An arginine at the end of a strand offers both a positive charge and a long flank to rest against, and it marks one edge of this binding site. The target is a T9SS type A sorting domain-containing protein from a Flavobacteriales bacterium, and the binder is an antibody Fv. All structures and binding outcomes here are computer predictions, not measurements.

Target: MKRTLPHLLRSVSLLSLLAISAPAFSGSGECKTTANMNVQCSRASALLQIHVGNCKKIGKVVMQITDTQGRVLYREEGKAMTGELVRRLDKGVFPRGTHTLTVVAKDFAITQRFTIE

Starting binder: VH: EVQLQESGPSLVKPSQTLSLTCSVTGDSIEYYNSSWIRKFPGNKLEYMGYILYRGYTQYHPSLKSRISITRDTSKNQHYLQLSSVTTEDTATYYCANGNGFYWGEGTLVTVSA VL: DIVLTQSPATLSVTPGDSVSLSCRASQSVNDELHWYQQKSHESPRLLIKYATELESGIPSRFSGSGSGTDFTLSINSVETEDFGMYFCQQLRIFPFTFGGGTKLEIK

A model of the two together, with the target as the first chain:
């Protein structure tokens, strides 16, 4: 069963880029929390959804998608004005199989494996 | 097949800069992340850092003030520079691609007066 | 930094024995854990990717299991060529750390 993400999800992504204000505590105190990332790749959606969270402002970010041999298939630069980044990509531009997403920012780098069925 | 080979000095004096070259054959390094890893006496491994497209780098926090990883895709090489070395930097240095999926043969670097 | 604790530090066995090597992470690394073999005077050789995926060309007597924080490398019927060092590495969160290793040696 295929599901397409409605326009609302794209609007949510744009709101993230429009600098949704961070809590007053963003970057205050000791930021020792490890960054986190969740990659959603449902068979029911035409979209690959990427959600990155960090206790500090993410800022400039680089994203790469690699195959199982470590070969780069996709590269993108982005910017997040808060500690949260949401990105949605068209699954159809990627081959089926296992991939790894790498997200690199000033203060962290995090990877996650995902599969396109 | 992707193959990697380290080259550079085997002996470096304290306070000098260690410079190593990784030569890659079998595929273009532009399609991989390029990294350096070292193994200390006593079998401890440390992922020193990597460089990805457009020169973006991530360096191990303990090395951040002293390390530089660069590359030249036209020569299919990537490079390590580690400044202000001490005897604690004595290790076997490996270059690697694809987050450590392809490793060079390694080169022992000794730091001594 | 994510600490990987490998146990035992040394495992003495006779060829033909089956063994399990442990790697425990200080926080979840999902399935982003890899296993390497390193023999004397050689570079590390990738055995298992993503906790469970056998690398091409590696004998099927090697297998990996686990996710999150607890991972196991298993060798069914150890052969003489299998003696050496075994390392786990997490590739989830930089810096990408290695375990301290397990030495597999002949009894």
């Amino acid at each position: 069963m295929k599901r397409t993400l409605p326009h609302l999800l794209r609007s949510v992504s744009l709101l993230s880029l429009l600098a949704i204000s961070a809590p007053a505590f963003s970057g205050s105190g000791e930021c020792k929390t490890t960054a986190n990332m969740n990659v959603q790749c449902s068979r029911a959606s035409a979209l690959l959804q990427i959600h990155v969270g960090n206790c500090k402002k993410i800022g400039k970010v680089v994203m790469q998608i690699t195959d199982t041999q470590g070969r780069v298939l996709y590269r993108e630069e982005g910017k997040a004005m808060t500690g949260e980044l949401v990105r949605r990509l068209d699954k159809g531009v990627f081959p089926r199989g296992t991939h790894t997403l790498t997200v690199v920012a000033k203060d962290f780098a995090i990877t996650q494996r995902f599969t396109i069925e | 097949e992707v193959q990697l080979q380290e080259s550079g000095p085997s002996l470096v004096k304290p306070s000098q800069t260690l410079s190593l070259t990784c030569s890659v054959t079998g595929d273009s390094i532009e399609y991989y992340n390029s990294s350096w890893i070292r193994k200390f006496p006593g079998n401890k491994l440390e992922y020193m850092g990597y460089i990805l497209y457009r020169g973006y780098t991530q360096y191990h926090p303990s090395l951040k003030s002293r390390i530089s990883i660069t590359r030249d895709t036209s020569k299919n090489q990537h490079y390590l520079q580690l400044s202000s070395v001490t005897t604690e930097d004595t290790a076997t240095y490996y270059c690697a691609n694809g987050n450590g999926f392809y490793w060079g043969e390694g080169t022992l670097v000794t730091v001594s007066a | 930094d994510i600490v990987l604790t490998q146990s035992p530090a040394t495992l003495s066995v006779t060829p033909g024995d089956s063994v399990s090597l442990s790697c425990r992470a200080s926080q979840s690394v999902n399935d982003e854990l890899h296993w390497y073999q390193q023999k004397s005077h050689e570079s590390p050789r990738l055995l298992i990717k993503y906790a469970t995926e056998l690398e091409s060309g590696i004998p099927s007597r090697f297998s990996g299991s686990g996710s999150g924080t607890d991972f196991t490398l298993s060798i069914n019927s150890v052969e003489t060529e299998d003696f050496g060092m075994y390392f786990c590495q997490q590739l989830r969160i930089f810096p990408f750390t290695f375990g301290g290793g397990t030495k597999l040696e002949i009894k």

Numbering runs sequentially along each chain. Binder residues carry VH or VL; all others belong to the target.

Q: Would Y to F at VH position 32, Y to G at VH 53 and F to Y at VL 94 be worth keeping together?

A: No, predicted binding declines. Originally, VH Y32 lies against G70 and R71, and VL F94 against A109. VH Y53 covers V62, Q64 and R75 and hydrogen bonds to the backbone of E76 and E77. Glycine removes that whole side chain, a plausible cost, but the variant has no reliable pose and the three effects cannot be separated.

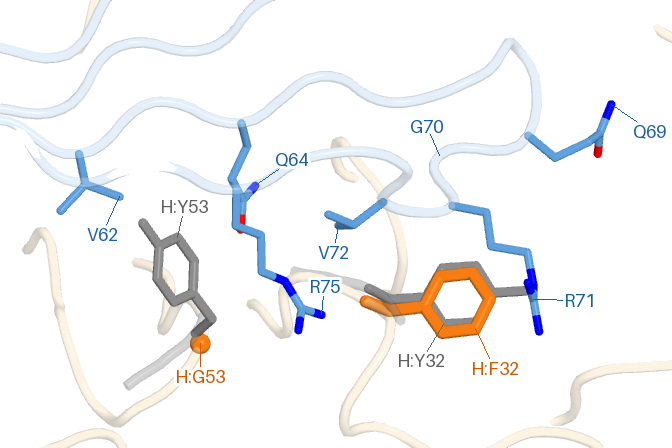
Y to G at VH 53 and Y to F at VH 32 are overlaid on the earlier pose near V62, Q64, G70, R71 and R75, with old side chains gray, new ones orange and target residues blue. Only one of the repeated predictions is pictured each time, with dashes for its possible hydrogen bonds; the description keeps to bonds found in a majority of the models.

Q: Do Y to A at VH 102 and R to K at VL 92 damage the interface?

A: Yes, predicted binding suffers. VH Y102 hydrogen bonds to Q69, while VL R92 touches I110 and bonds to Q112 and the backbone of M37 and T111. Alanine lacks the hydroxyl, and lysine keeps the charge without arginine's spread of hydrogen bond donors. Either loss might matter; the model cannot place this variant with confidence.

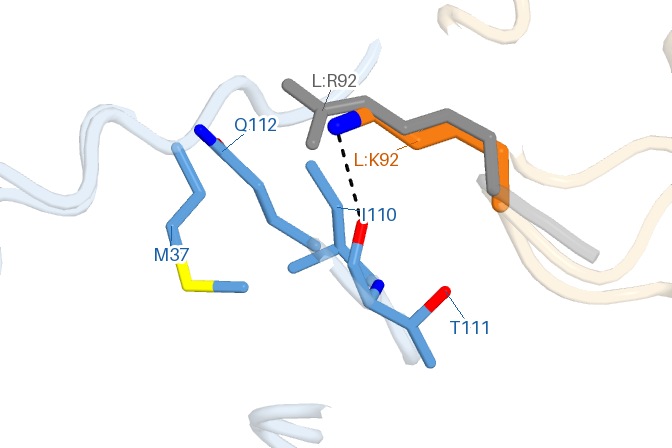
R to K at VL 92 is shown with M37, I110, T111 and Q112.

Q: Is binding lower or higher after Y to L at VH 32 and E to R at VL 53?

A: Neither; the prediction is essentially the same. Leucine only grazes the Q69 to R71 loop, and VL 53 trades a salt bridge with R113 for a like charge nearby. Both look unfavorable, though a new hydrogen bond from VH N99 to T66 may compensate. The starting design remains the running best.

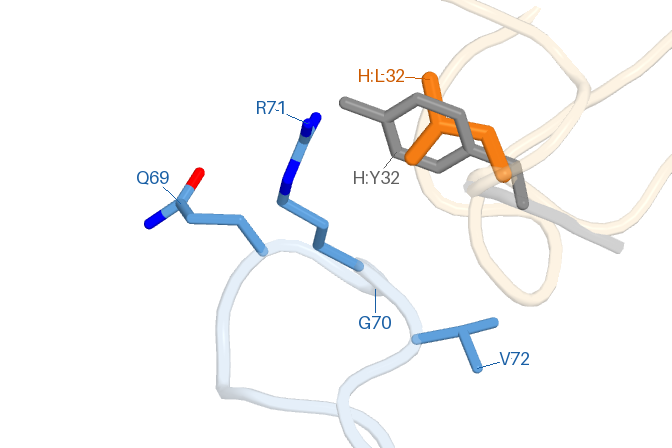
Y to L at VH 32 is shown with Q69, G70, R71 and V72.

Q: Could Y to R at VH 31 and Y to I at VH 32 cost the binder some of its grip?

A: Yes, the predicted grip loosens greatly, and no dependable pose emerges. Both tyrosines rest on R71, and VH 31 also pairs its backbone with V72. Since leucine is tolerated at VH 32, suspicion falls on placing a positive charge beside R71, although branched isoleucine could also fit poorly.

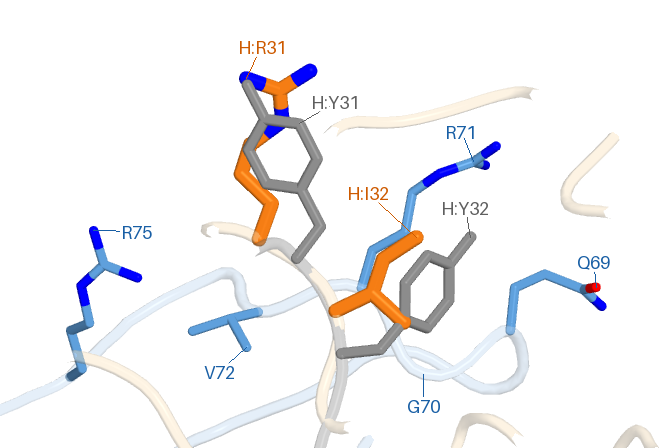
Y to R at VH 31 and Y to I at VH 32 are shown with G70, R71, V72 and R75.

Q: How does the variant with N to D at VH 99 and F to Y at VL 96 rank against the running best?

A: Above it in predicted binding, so both substitutions carry forward. VH 99 goes from no steady contact to brushing T66 and G70; VL 96, already skimming T111, now skims T102 too. Nearby, VH F101 settles on G70 and VH Y102 bonds to the Q69 backbone, while VH Y53 and VL E32 lose some contacts. The benefit may be indirect, through better seating of CDR-H3.

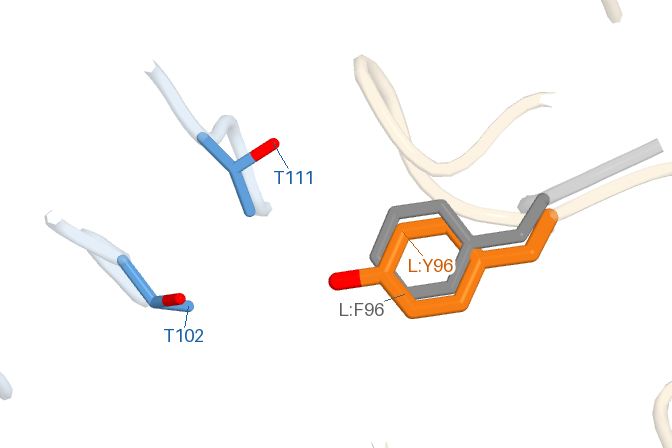
F to Y at VL 96 is shown with T102 and T111.

Q: What happens to binding with Y to W at VH 31 and I to L at VL 93?

A: It is predicted to rise, making this the running best. Tryptophan preserves tyrosine's contact with R71 and the backbone bond to V72. Leucine reaches T34 as well as I110, where isoleucine in the preceding design meets only I110. VH Q58 also gains a bond to the A105 backbone. Better nonpolar fit may help, but neither substitution is isolated.

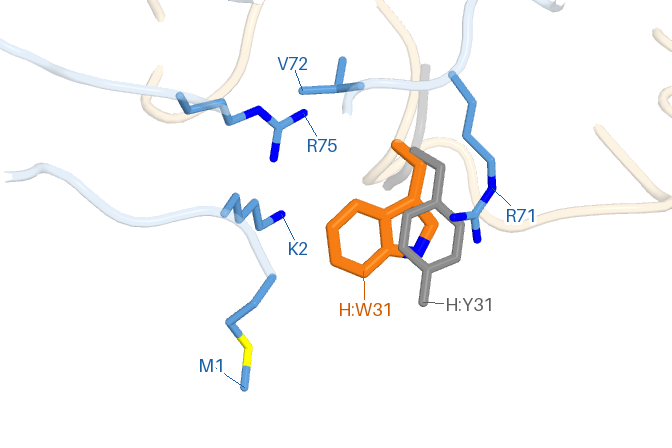
Y to W at VH 31 is shown with R71, V72 and R75.

Q: If L to M at VH 52 and K to F at VL 49 were adopted, would they be worth keeping?

A: No, modelled binding falls. Methionine covers Q64 and V104 just as leucine does. Phenylalanine touches T68 but cannot replace lysine's hydrogen bond to its backbone. The CDR-H3 contacts with G70 and the Q69 backbone also disappear, as does the bond to A105, suggesting a poorer hold on the T68 to G70 loop.

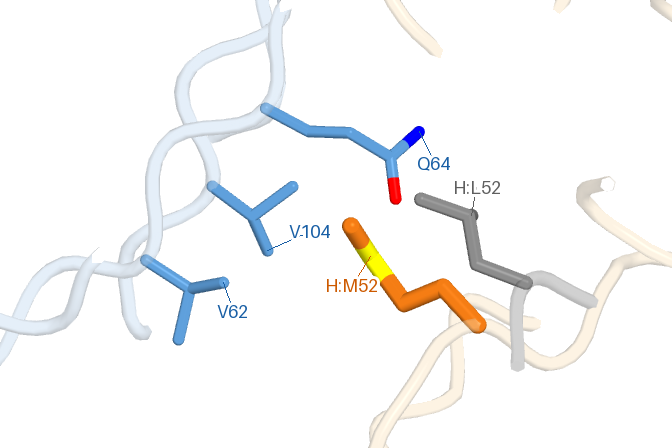
L to M at VH 52 is shown with V62, Q64 and V104.

Q: Can you tell whether R to K at VH 54 and Q to L at VH 58 harm the interface?

A: No harm is predicted; binding holds, and the running best stands. Lysine maintains the salt bridge to E77, though with less packing. Leucine still covers V104 and A109 but gives up the bond to the A105 backbone. Keeping the charge at one position and the nonpolar contact at the other apparently suffices.

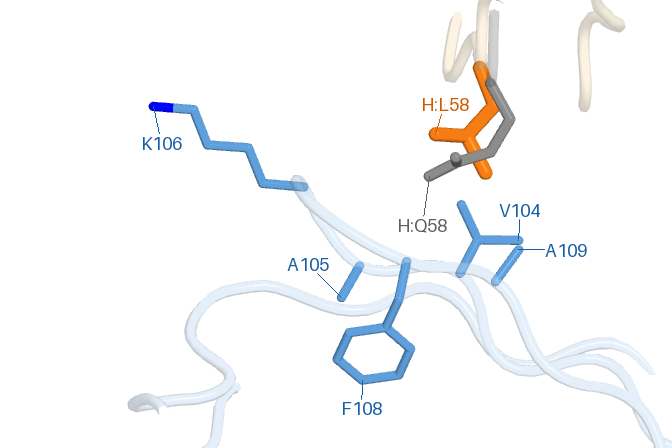
Q to L at VH 58 is shown with V104, A105 and A109.

Q: Is binding lower or higher after D to L at VH 99, E to H at VL 32 and R to F at VL 92?

A: Much lower, in the prediction. Phenylalanine retains the I110 contact and backbone pairing with T111, but loses arginine's further bonds to the M37 and T111 backbone. Histidine stays against T111 and Q112, while VH 99 moves from grazing T66 and G70 to grazing T102 and T111. The pose shifts, and VH loses contacts with V62, R75 and V104. Losing arginine may contribute, but the blame cannot be assigned.

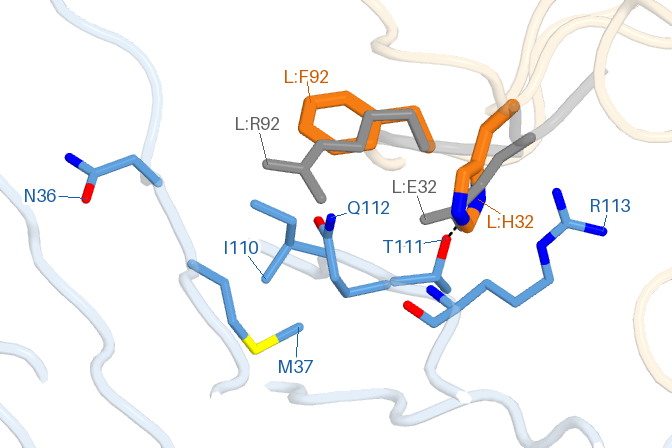
R to F at VL 92 and E to H at VL 32 are shown with M37 and I110 through R113.

Q: Could W to Y at VH 31, R to K at VH 54 and E to V at VL 32 weaken the binder's grip?

A: No, the predicted grip tightens, and all three carry forward. The restored tyrosine holds R71 and V72 as tryptophan does, and lysine keeps the E77 salt bridge. Valine retains only the T111 contact, giving up glutamate's packing on Q112 and bonds to the Q112 and R113 backbone. Avoiding a partly buried charge might help, but the contacts alone do not explain the gain.

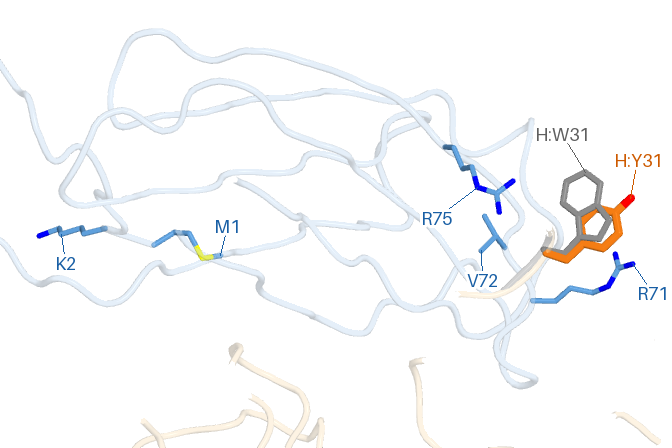
W to Y at VH 31 is shown with R71, V72 and R75.

Q: Where does the variant with Q to L at VH 58 and N to Q at VL 30 rank against the running best?

A: Above it in computed binding, so it takes over. The longer glutamine lies against Q112, which asparagine scarcely reaches. Leucine now meets D107 and A109, where VH Q58 meets V104 and A109 and bonds to A105. VH L52 picks up V104, and VH Y53 picks up E77. The same leucine appears earlier in a neutral pair, hinting that VL Q30 matters, although the backgrounds differ.

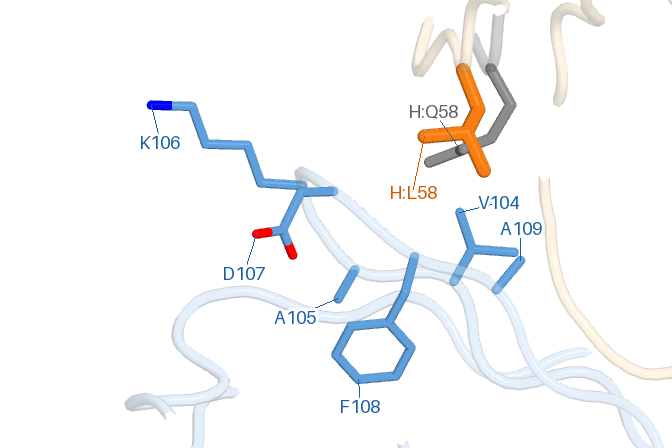
Q to L at VH 58 is shown with V104, A105, D107 and A109.

Q: What happens to binding with D to T at VL 31 and F to Q at VL 94?

A: It is expected to drop. Threonine forfeits aspartate's salt bridge and packing with R113. Glutamine keeps the backbone pairing with A109 but loses the ring's contact with it, and VH L58 leaves D107. A polar side chain probably suits this small nonpolar patch less well.

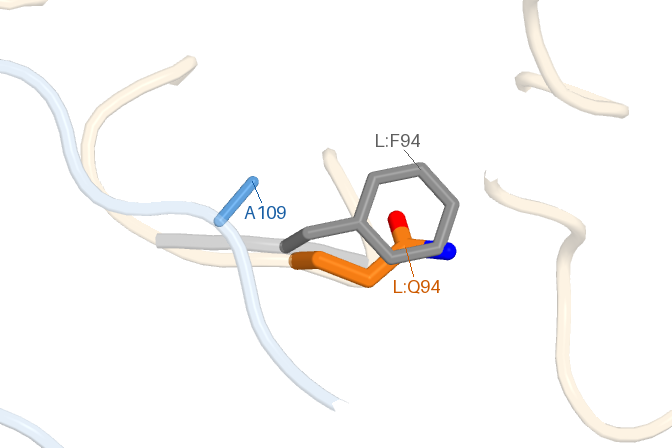
F to Q at VL 94 is shown with A109.

Q: Would Y to F at VH 50 and D to T at VL 31 be worth adopting?

A: Not especially; predicted binding barely changes, and the running best stays. Phenylalanine sits against V104, which tyrosine only brushes. VL 31 again loses its salt bridge to R113. That loss is tolerated here, pointing toward VL 94 as the cause of the previous decline, unless VH F50 is compensating.

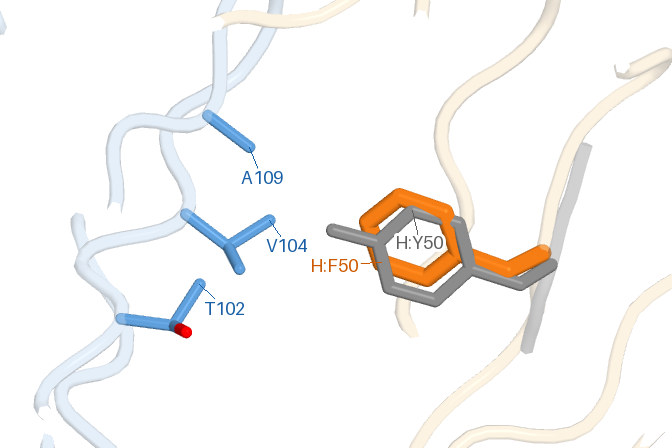
Y to F at VH 50 is shown with T102, V104 and A109.

Q: Do Y to K at VH 56 and L to R at VH 58 damage the interface?

A: Yes, predicted binding suffers badly. Lysine keeps contact with V62 and reaches V104, but loses tyrosine's packing and hydrogen bond with E77. Arginine leaves D107 and A109 for V104, F108 and the K106 backbone. Two added positive charges now lie against largely nonpolar surface without forming salt bridges, which may explain the cost.

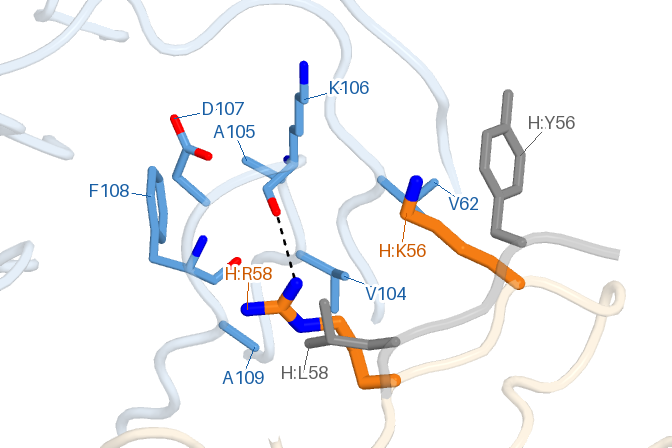
L to R at VH 58 and Y to K at VH 56 are shown with V62 and V104 through A109.

Q: Is binding lower or higher after E to W at VH 30 and N to H at VH 33?

A: Neither; computed binding is about level, so they are not kept. VH 30 bonds to R75 through its backbone, which tryptophan can do equally well. Histidine preserves asparagine's hydrogen bond to Q64 and adds contact with T102, while VH Y53 slips off E77. The extra bulk brings no evident net benefit.

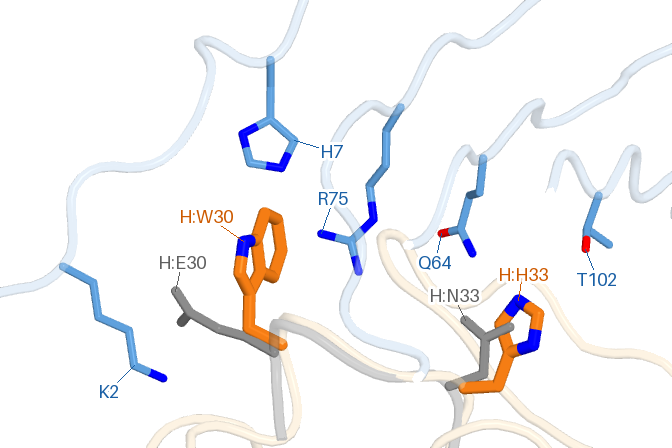
N to H at VH 33 and E to W at VH 30 are shown with Q64, R75 and T102.

The best design overall is the one that introduces VL Q30. It carries VH K54, L58 and D99 with VL Q30, V32, L93 and Y96, and has a confidently modelled interface with far better predicted binding than the start.

Final binder: VH: EVQLQESGPSLVKPSQTLSLTCSVTGDSIEYYNSSWIRKFPGNKLEYMGYILYKGYTLYHPSLKSRISITRDTSKNQHYLQLSSVTTEDTATYYCANGDGFYWGEGTLVTVSA VL: DIVLTQSPATLSVTPGDSVSLSCRASQSVQDVLHWYQQKSHESPRLLIKYATELESGIPSRFSGSGSGTDFTLSINSVETEDFGMYFCQQLRLFPYTFGGGTKLEIK

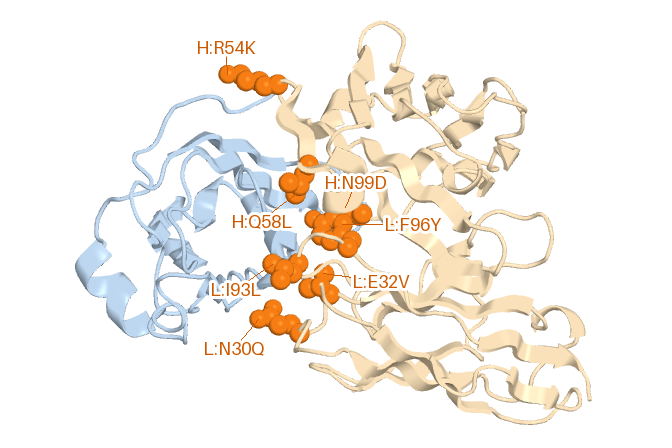
The whole final complex shows the target in pale blue, the binder in pale orange and side chains that differ from the start as orange spheres.

For this target, the predictions favor backbone pairing along A109 to T111, supported by arginine at VL 92, leucine at VL 93 and phenylalanine at VL 94. Nearby, they favor valine at VL 32 against T111 and glutamine at VL 30 reaching Q112. On the VH side, they favor an aromatic residue at 31 against R71, tyrosines at 53 and 56 over V62 and E77, a positive charge at 54 for E77, and uncharged side chains at 52 and 58. VL K49 and VH F101 and Y102 hold the T68 to G70 loop, in designs that carry VH D99 and VL Y96.

Either salt bridge to R113 appears expendable in the combinations tried. The predictions disfavor variants that add positive charge beside R71 or over V62 and V104, strip the ring from VH 53 or VL 94, or replace VL R92 or K49. Because every variant combines substitutions, these preferences remain inferences.